User: What surface does this nanobody cover on its target, the preprotein translocase subunit SecB from a Clostridiales bacterium?
Target: MPTTSFKGYNIVEFSFANKLPPGAQIQLENKYQFNVKYASNKTCVGEMSIRVADRSNAESFFVSLLLRGVFTFTPGTAKEEIHIETYKTLFPYARAYISTVTAGAGIPPIIIPEVDIESQSIYRFDIKPKDS
Starting nanobody: QVQLQESGGGLVQAGGSLRLSCAASGTTDNIVEMGWYRQAPGKERELVAGIFDIGTPEYADSVKSRFTISRDNAKNTVYLQMNSLKPEDTAVYYCAADFLGDDEYTYWGQGTQVTVSS

Here is the predicted structure of the unmutated complex.
Amino acid sequence: MPTTSFKGYNIVEFSFANKLPPGAQIQLENKYQFNVKYASNKTCVGEMSIRVADRSNAESFFVSLLLRGVFTFTPGTAKEEIHIETYKTLFPYARAYISTVTAGAGIPPIIIPEVDIESQSIYRFDIKPKDS
Amino acid sequence: QVQLQESGGGLVQAGGSLRLSCAASGTTDNIVEMGWYRQAPGKERELVAGIFDIGTPEYADSVKSRFTISRDNAKNTVYLQMNSLKPEDTAVYYCAADFLGDDEYTYWGQGTQVTVSS
């Protein structure tokens, strides 16, 4: 049995800018952040923040996304496992959204690479003292 | 501070219907799920139905297909439509609200009795 159950997601915030001249050469830099906030011993929310921007002109060309997912989890599950599972569940939605909106903006679609959250420090634990 | 006001319980014959309401008032900005639990005498309190702020419902297997939960976000109110009621549904029904953030607590209503007679 999976330790988490996905209940749905929504886009909290999305921003796009393309102020570069046609044919400009772009070197994309991706920044990912992922955080989980807890509501009870069985319910949590994952917050995925992604920014894709041109390395040289970060304010002239960028995509910025904040995506929020709601999950339940088996009480007592380690928070590291919850963070990894919820990230893996949400990431495809973020990738799909960014590729869709960039394609719709008349540019080659941006397909963000999946990062291995287990081997990289791209997420933050939002741990609160709860022992009741 | 949140207050949960329940209504709609009562006595009904088997096969009948009831509709429960639960309105949340006070500081409601971080409610991520609202719903109902029930407790019959001598039994553990169990989840009946809940609805997440994104609109997705969840149900206990024993009430699937018979109960429908819905939410009016403008009023911070959830409704439980209970159809085809059985004597086994007899219990005190408690409204519950799960808050996201620093306090990670579930708030509970006072409970409303539902009695299903055969």

Advisor: It covers neighboring strands and a loop, with a small nonpolar patch around target Val45 and Val70 bordered by Lys7, Lys42 and Arg68. Numbering is sequential along each chain, not an antibody scheme. The structures are models, so every effect on binding is a prediction.

User: The first step is p.Tyr105Trp in the binder's CDR3, where tyrosine only grazes target Ala39. Does binding improve over the starting design?

Advisor: No, predicted binding is on a par, so the change is not kept. Trp105 forms a backbone hydrogen bond with target Ala39, and binder Glu104 settles against target Ser40, but the larger ring seems to add little.

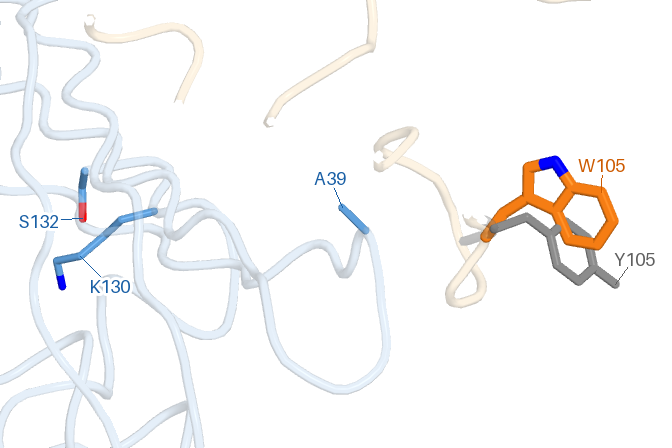
Around p.Tyr105Trp are target Ala39, Lys130 and Ser132, with the old side chain gray, the new orange and the target blue. Dashes in these pictures mark polar contacts in a single prediction; only those that persist from model to model count as bonds in the text.

User: Next come p.Glu58Trp in CDR2 and p.Leu100Ile in CDR3. The glutamate forms a salt bridge with target Lys42, while the leucine rests on target Lys37, Tyr38, Ala39 and Val45. Does the pair hurt binding?

Advisor: Yes, predicted binding suffers badly, and no reliable pose emerges. Losing the charge or moving the leucine's branch point could each be responsible.

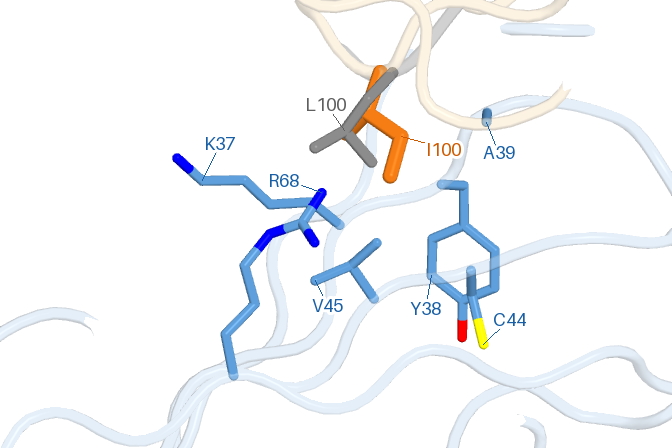
The p.Leu100Ile variant is laid onto the earlier pose, near target Lys37, Tyr38, Ala39 and Val45.

User: Does p.Phe52Trp tend to improve or spoil binding? This CDR2 ring lies against target Lys7, Val70 and Thr72.

Advisor: It is predicted to spoil it severely. The binder has no dependable placement, perhaps because the bulkier indole cannot fit where phenylalanine does.

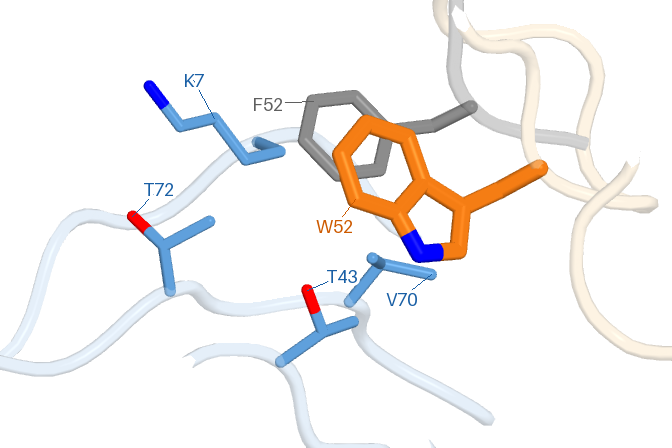
The change p.Phe52Trp is shown with target Lys7, Thr43, Val70 and Thr72.

User: Is p.Glu58Tyr, replacing the salt-bridge partner of target Lys42, likely to strengthen binding?

Advisor: No, it is expected to weaken it. Tyr58 makes no lasting contact, and binder Leu100 slips off target Ala39. A neutral ring probably cannot replace an acid among these lysines.

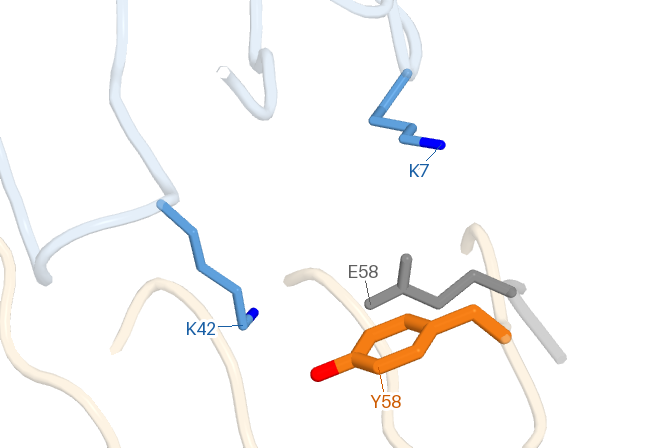
Target Lys7 and Lys42 appear beside p.Glu58Tyr.

User: Were the binder to carry p.Tyr105Lys, replacing the tyrosine that brushes target Ala39, how would it fare?

Advisor: Better, by prediction, and this becomes the working design. Lys105 also just brushes Ala39, while binder Glu104 gains packing on target Ser40. Tryptophan brings that packing too, so the contacts leave the gain unexplained.

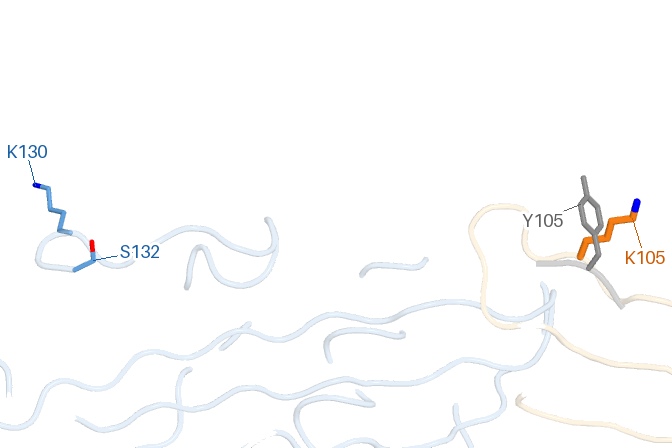
The change p.Tyr105Lys is drawn with target Lys130 and Ser132.

User: Now take p.Thr56Tyr with p.Glu104Gln. Thr56 in CDR2 hydrogen-bonds to the backbone of target Lys7. Glu104 lies on target Tyr38 and Ser40 and pairs with target Lys79. Does binding improve?

Advisor: No, predicted binding declines sharply. Tyr56 leans on Lys7 without the hydrogen bond, and Gln104 touches target Ala39 instead of its old partners. Binder Glu58 switches from target Lys42 to Lys7, and binder Asp98 loses packing on Ser40. Either lost polar bond could matter.

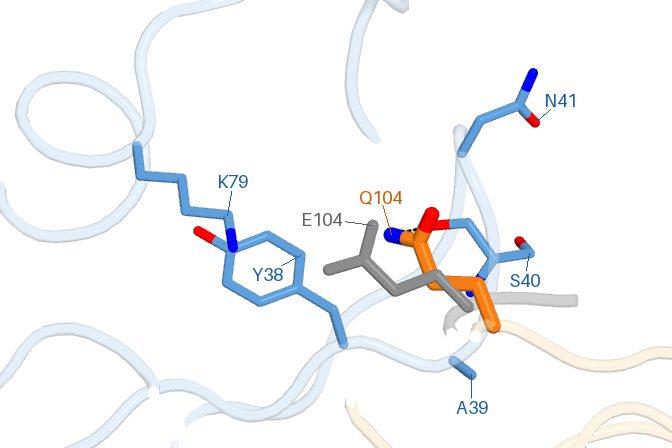
Target Tyr38, Ala39, Ser40 and Lys79 surround p.Glu104Gln.

User: Does p.Lys105Arg hurt binding, given the lysine's faint contact with target Ala39?

Advisor: No, modeled binding is essentially unchanged, and lysine stays. Arg105 has no persistent contact, and binder Asp98 loses packing on target Ser40. Both basic residues seem to suit this position without gripping the target.

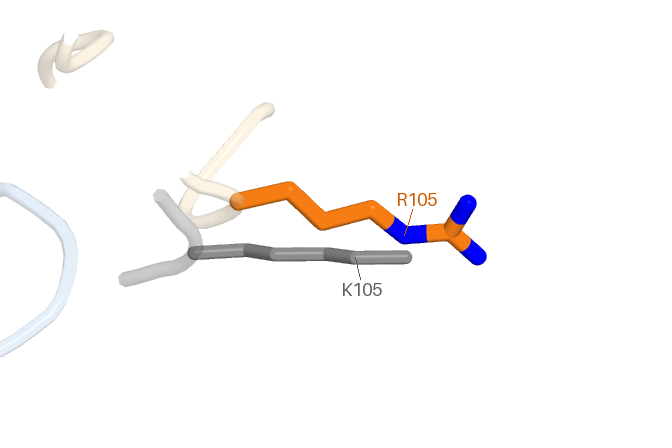
The change p.Lys105Arg is shown with no target residue close enough to draw.

User: Does p.Gly101Lys in CDR3 tend to improve or spoil things? The glycine shares a backbone hydrogen bond with target Tyr38.

Advisor: It improves predicted binding and joins the working design. Lys101 only skims Tyr38, but binder Asp98 gains a salt bridge to target Lys42 and a hydrogen bond to target Thr43, while binder Glu58 moves from Lys42 to target Lys7. The benefit may therefore be indirect, through better pairing of the acids.

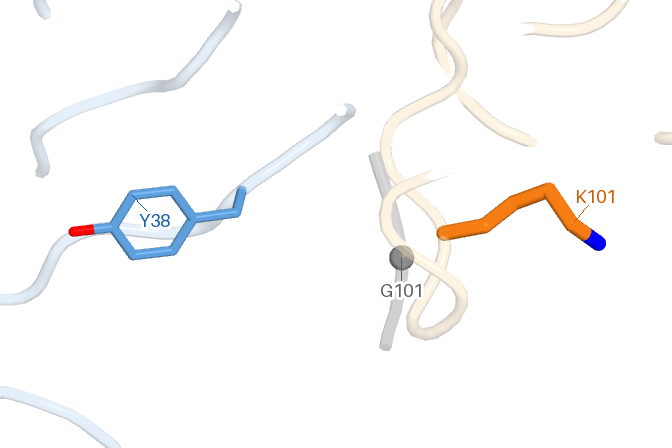
Target Tyr38 sits beside p.Gly101Lys.

User: Is p.Phe52His, at the ring resting on target Lys7, Val70 and Thr72, likely to strengthen binding?

Advisor: No, it is predicted to weaken it greatly, leaving no trustworthy pose. Histidine is smaller and more polar. Together with the tryptophan result, that suggests the site needs both phenylalanine's size and its nonpolar face.

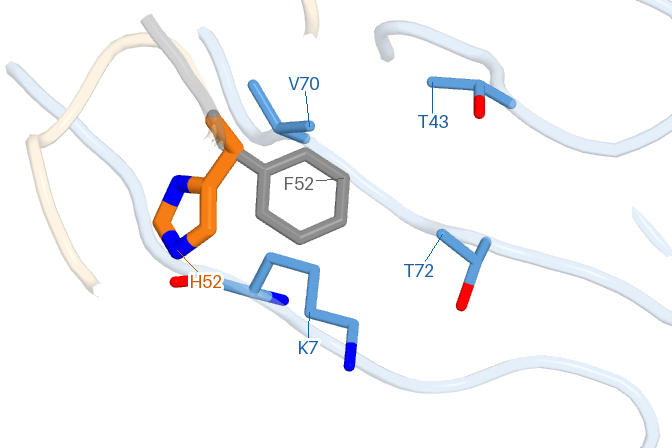
The change p.Phe52His appears with target Lys7, Thr43, Val70 and Thr72.

User: How would the binder fare with p.Val32Leu and p.Phe99Ile? Val32 in CDR1 now contacts target Ala39, Thr43 and Val45, while Phe99 in CDR3 hardly reaches Ala39.

Advisor: It is expected to beat the working design, so both changes carry forward. Leu32 keeps those contacts and extends to target Cys44 and Val70, while Ile99 remains marginal. Binder Thr56 takes over packing on target Lys7 from binder Ile54, and binder Glu33 loses a hydrogen bond to Thr43. Fuller coverage of the nonpolar patch is a plausible reason, though neither change is tested alone.

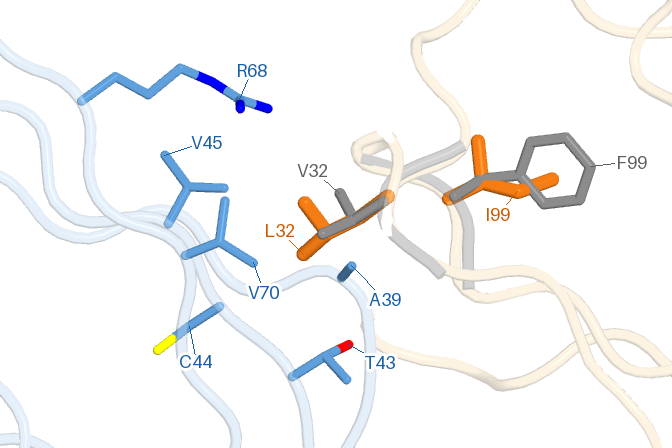
The changes p.Val32Leu and p.Phe99Ile are shown with target Ala39, Thr43, Cys44, Val45 and Val70.

User: Consider p.Asp53Tyr with p.Asp98Gly. Asp53 in CDR2 pairs with target Arg68. Asp98 in CDR3 pairs with target Lys42 and hydrogen-bonds to target Ser40 and Thr43. Is binding any better?

Advisor: No, predicted binding falls steeply, and the complex cannot be placed with confidence. Stripping acids from a basic surface is the likely cause, but their separate shares are unknown.

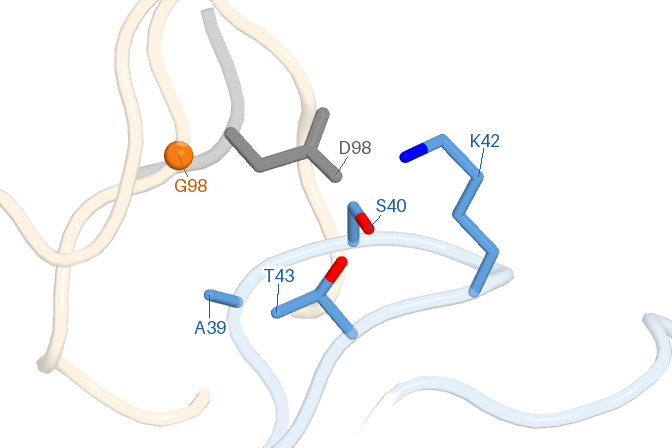
Target Ala39, Ser40, Lys42 and Thr43 surround p.Asp98Gly.

User: Does p.Thr106Asp hurt? This CDR3 threonine scarcely meets target Ser40.

Advisor: Yes, it hurts predicted binding a great deal. Asp106 grazes target Ser40 and Asn41. Binder Lys105 loses the backbone hydrogen bond it has by now with target Ala39, while binder Asp102 gains hydrogen bonds to the backbone of target Tyr38. CDR3 may be rearranging, though the contacts hardly explain so large a loss.

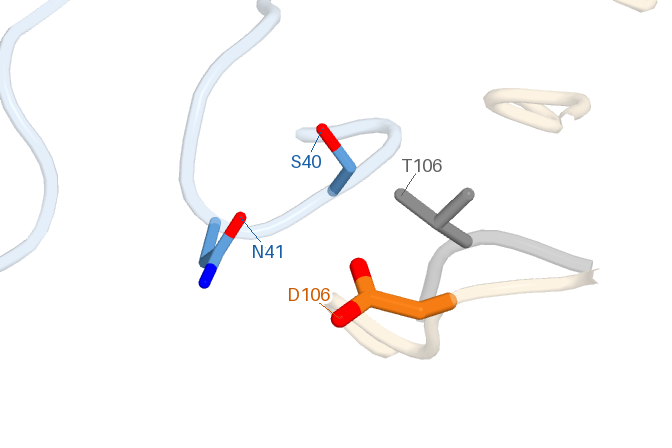
The change p.Thr106Asp is drawn near target Ser40 and Asn41.

User: Does p.Glu58Trp with p.Leu100Met tend to improve or spoil binding? Glu58 now pairs with target Lys7, and Leu100 lies on target Lys37, Ala39 and Val45.

Advisor: It tends to spoil it in the prediction. Met100 keeps the leucine's contacts, whereas Trp58 finds no stable partner. That points toward the lost salt bridge, without clearing methionine.

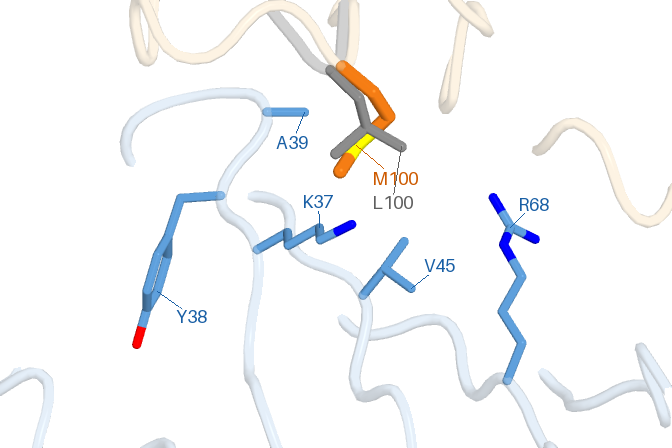
Target Lys37, Tyr38, Ala39 and Val45 frame p.Leu100Met.

User: Is p.Glu58Gln, at the same salt bridge to target Lys7, likely to strengthen binding?

Advisor: No, it is predicted to weaken it. Gln58 still hydrogen-bonds to Lys7 and has nearly the same shape, so the negative charge itself appears to matter.

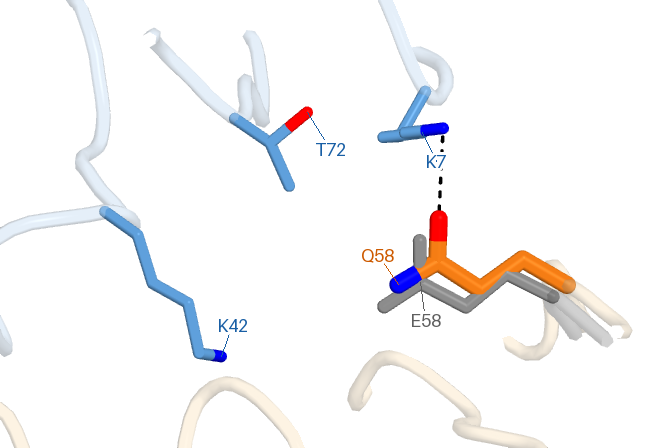
The change p.Glu58Gln is shown with target Lys7, Lys42 and Thr72.

User: How would the binder fare with p.Ile99Lys and p.Leu100Val? Ile99 just grazes target Ala39, and Leu100 covers target Lys37, Ala39 and Val45.

Advisor: Far worse than the working design, by prediction. Lys99 remains marginal, Val100 reaches only Lys37, and binder Asp98 loses its salt bridge to target Lys42 and its packing on target Thr43. Valine may be too short, or the added positive charge may disturb Asp98.

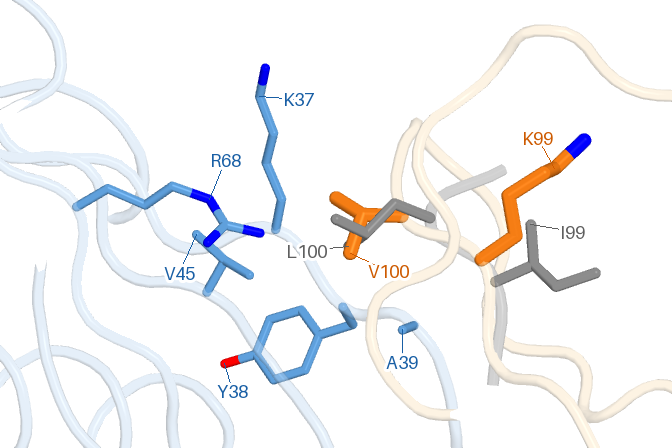
The changes p.Leu100Val and p.Ile99Lys appear with target Lys37, Tyr38, Ala39 and Val45.

User: Which design is best overall?

Advisor: The one carrying p.Val32Leu, p.Phe99Ile, p.Gly101Lys and p.Tyr105Lys. It has a confidently modeled interface and is predicted to bind far better than the start.
Final nanobody: QVQLQESGGGLVQAGGSLRLSCAASGTTDNILEMGWYRQAPGKERELVAGIFDIGTPEYADSVKSRFTISRDNAKNTVYLQMNSLKPEDTAVYYCAADILKDDEKTYWGQGTQVTVSS

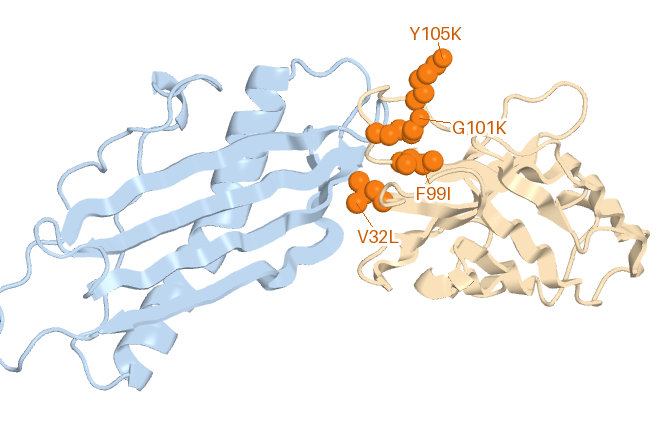
The whole final complex shows the target pale blue, the binder pale orange and the changed side chains as orange spheres.

User: What does this target want from a binder?

Advisor: The predictions favor well-fitted nonpolar side chains over the patch around target Val45 and Val70: binder Leu32, Phe52, Ile54 and Leu100. Around them they favor acids facing basic residues, with binder Glu33 and Asp98 at target Lys42, Asp53 at Arg68, Glu58 at Lys7 and Glu104 at Lys79. Binder Thr56 adds a hydrogen bond to the target backbone. Lysine at binder position 101, and lysine or arginine at 105, suit the CDR3 edge despite little side-chain contact.

The predictions argue against enlarging Phe52 or making it polar, neutralizing Glu58, and placing aspartate at binder position 106. Replacing binder Asp53, Thr56, Asp98, Leu100 or Glu104 also looks risky, though that evidence comes only from paired changes.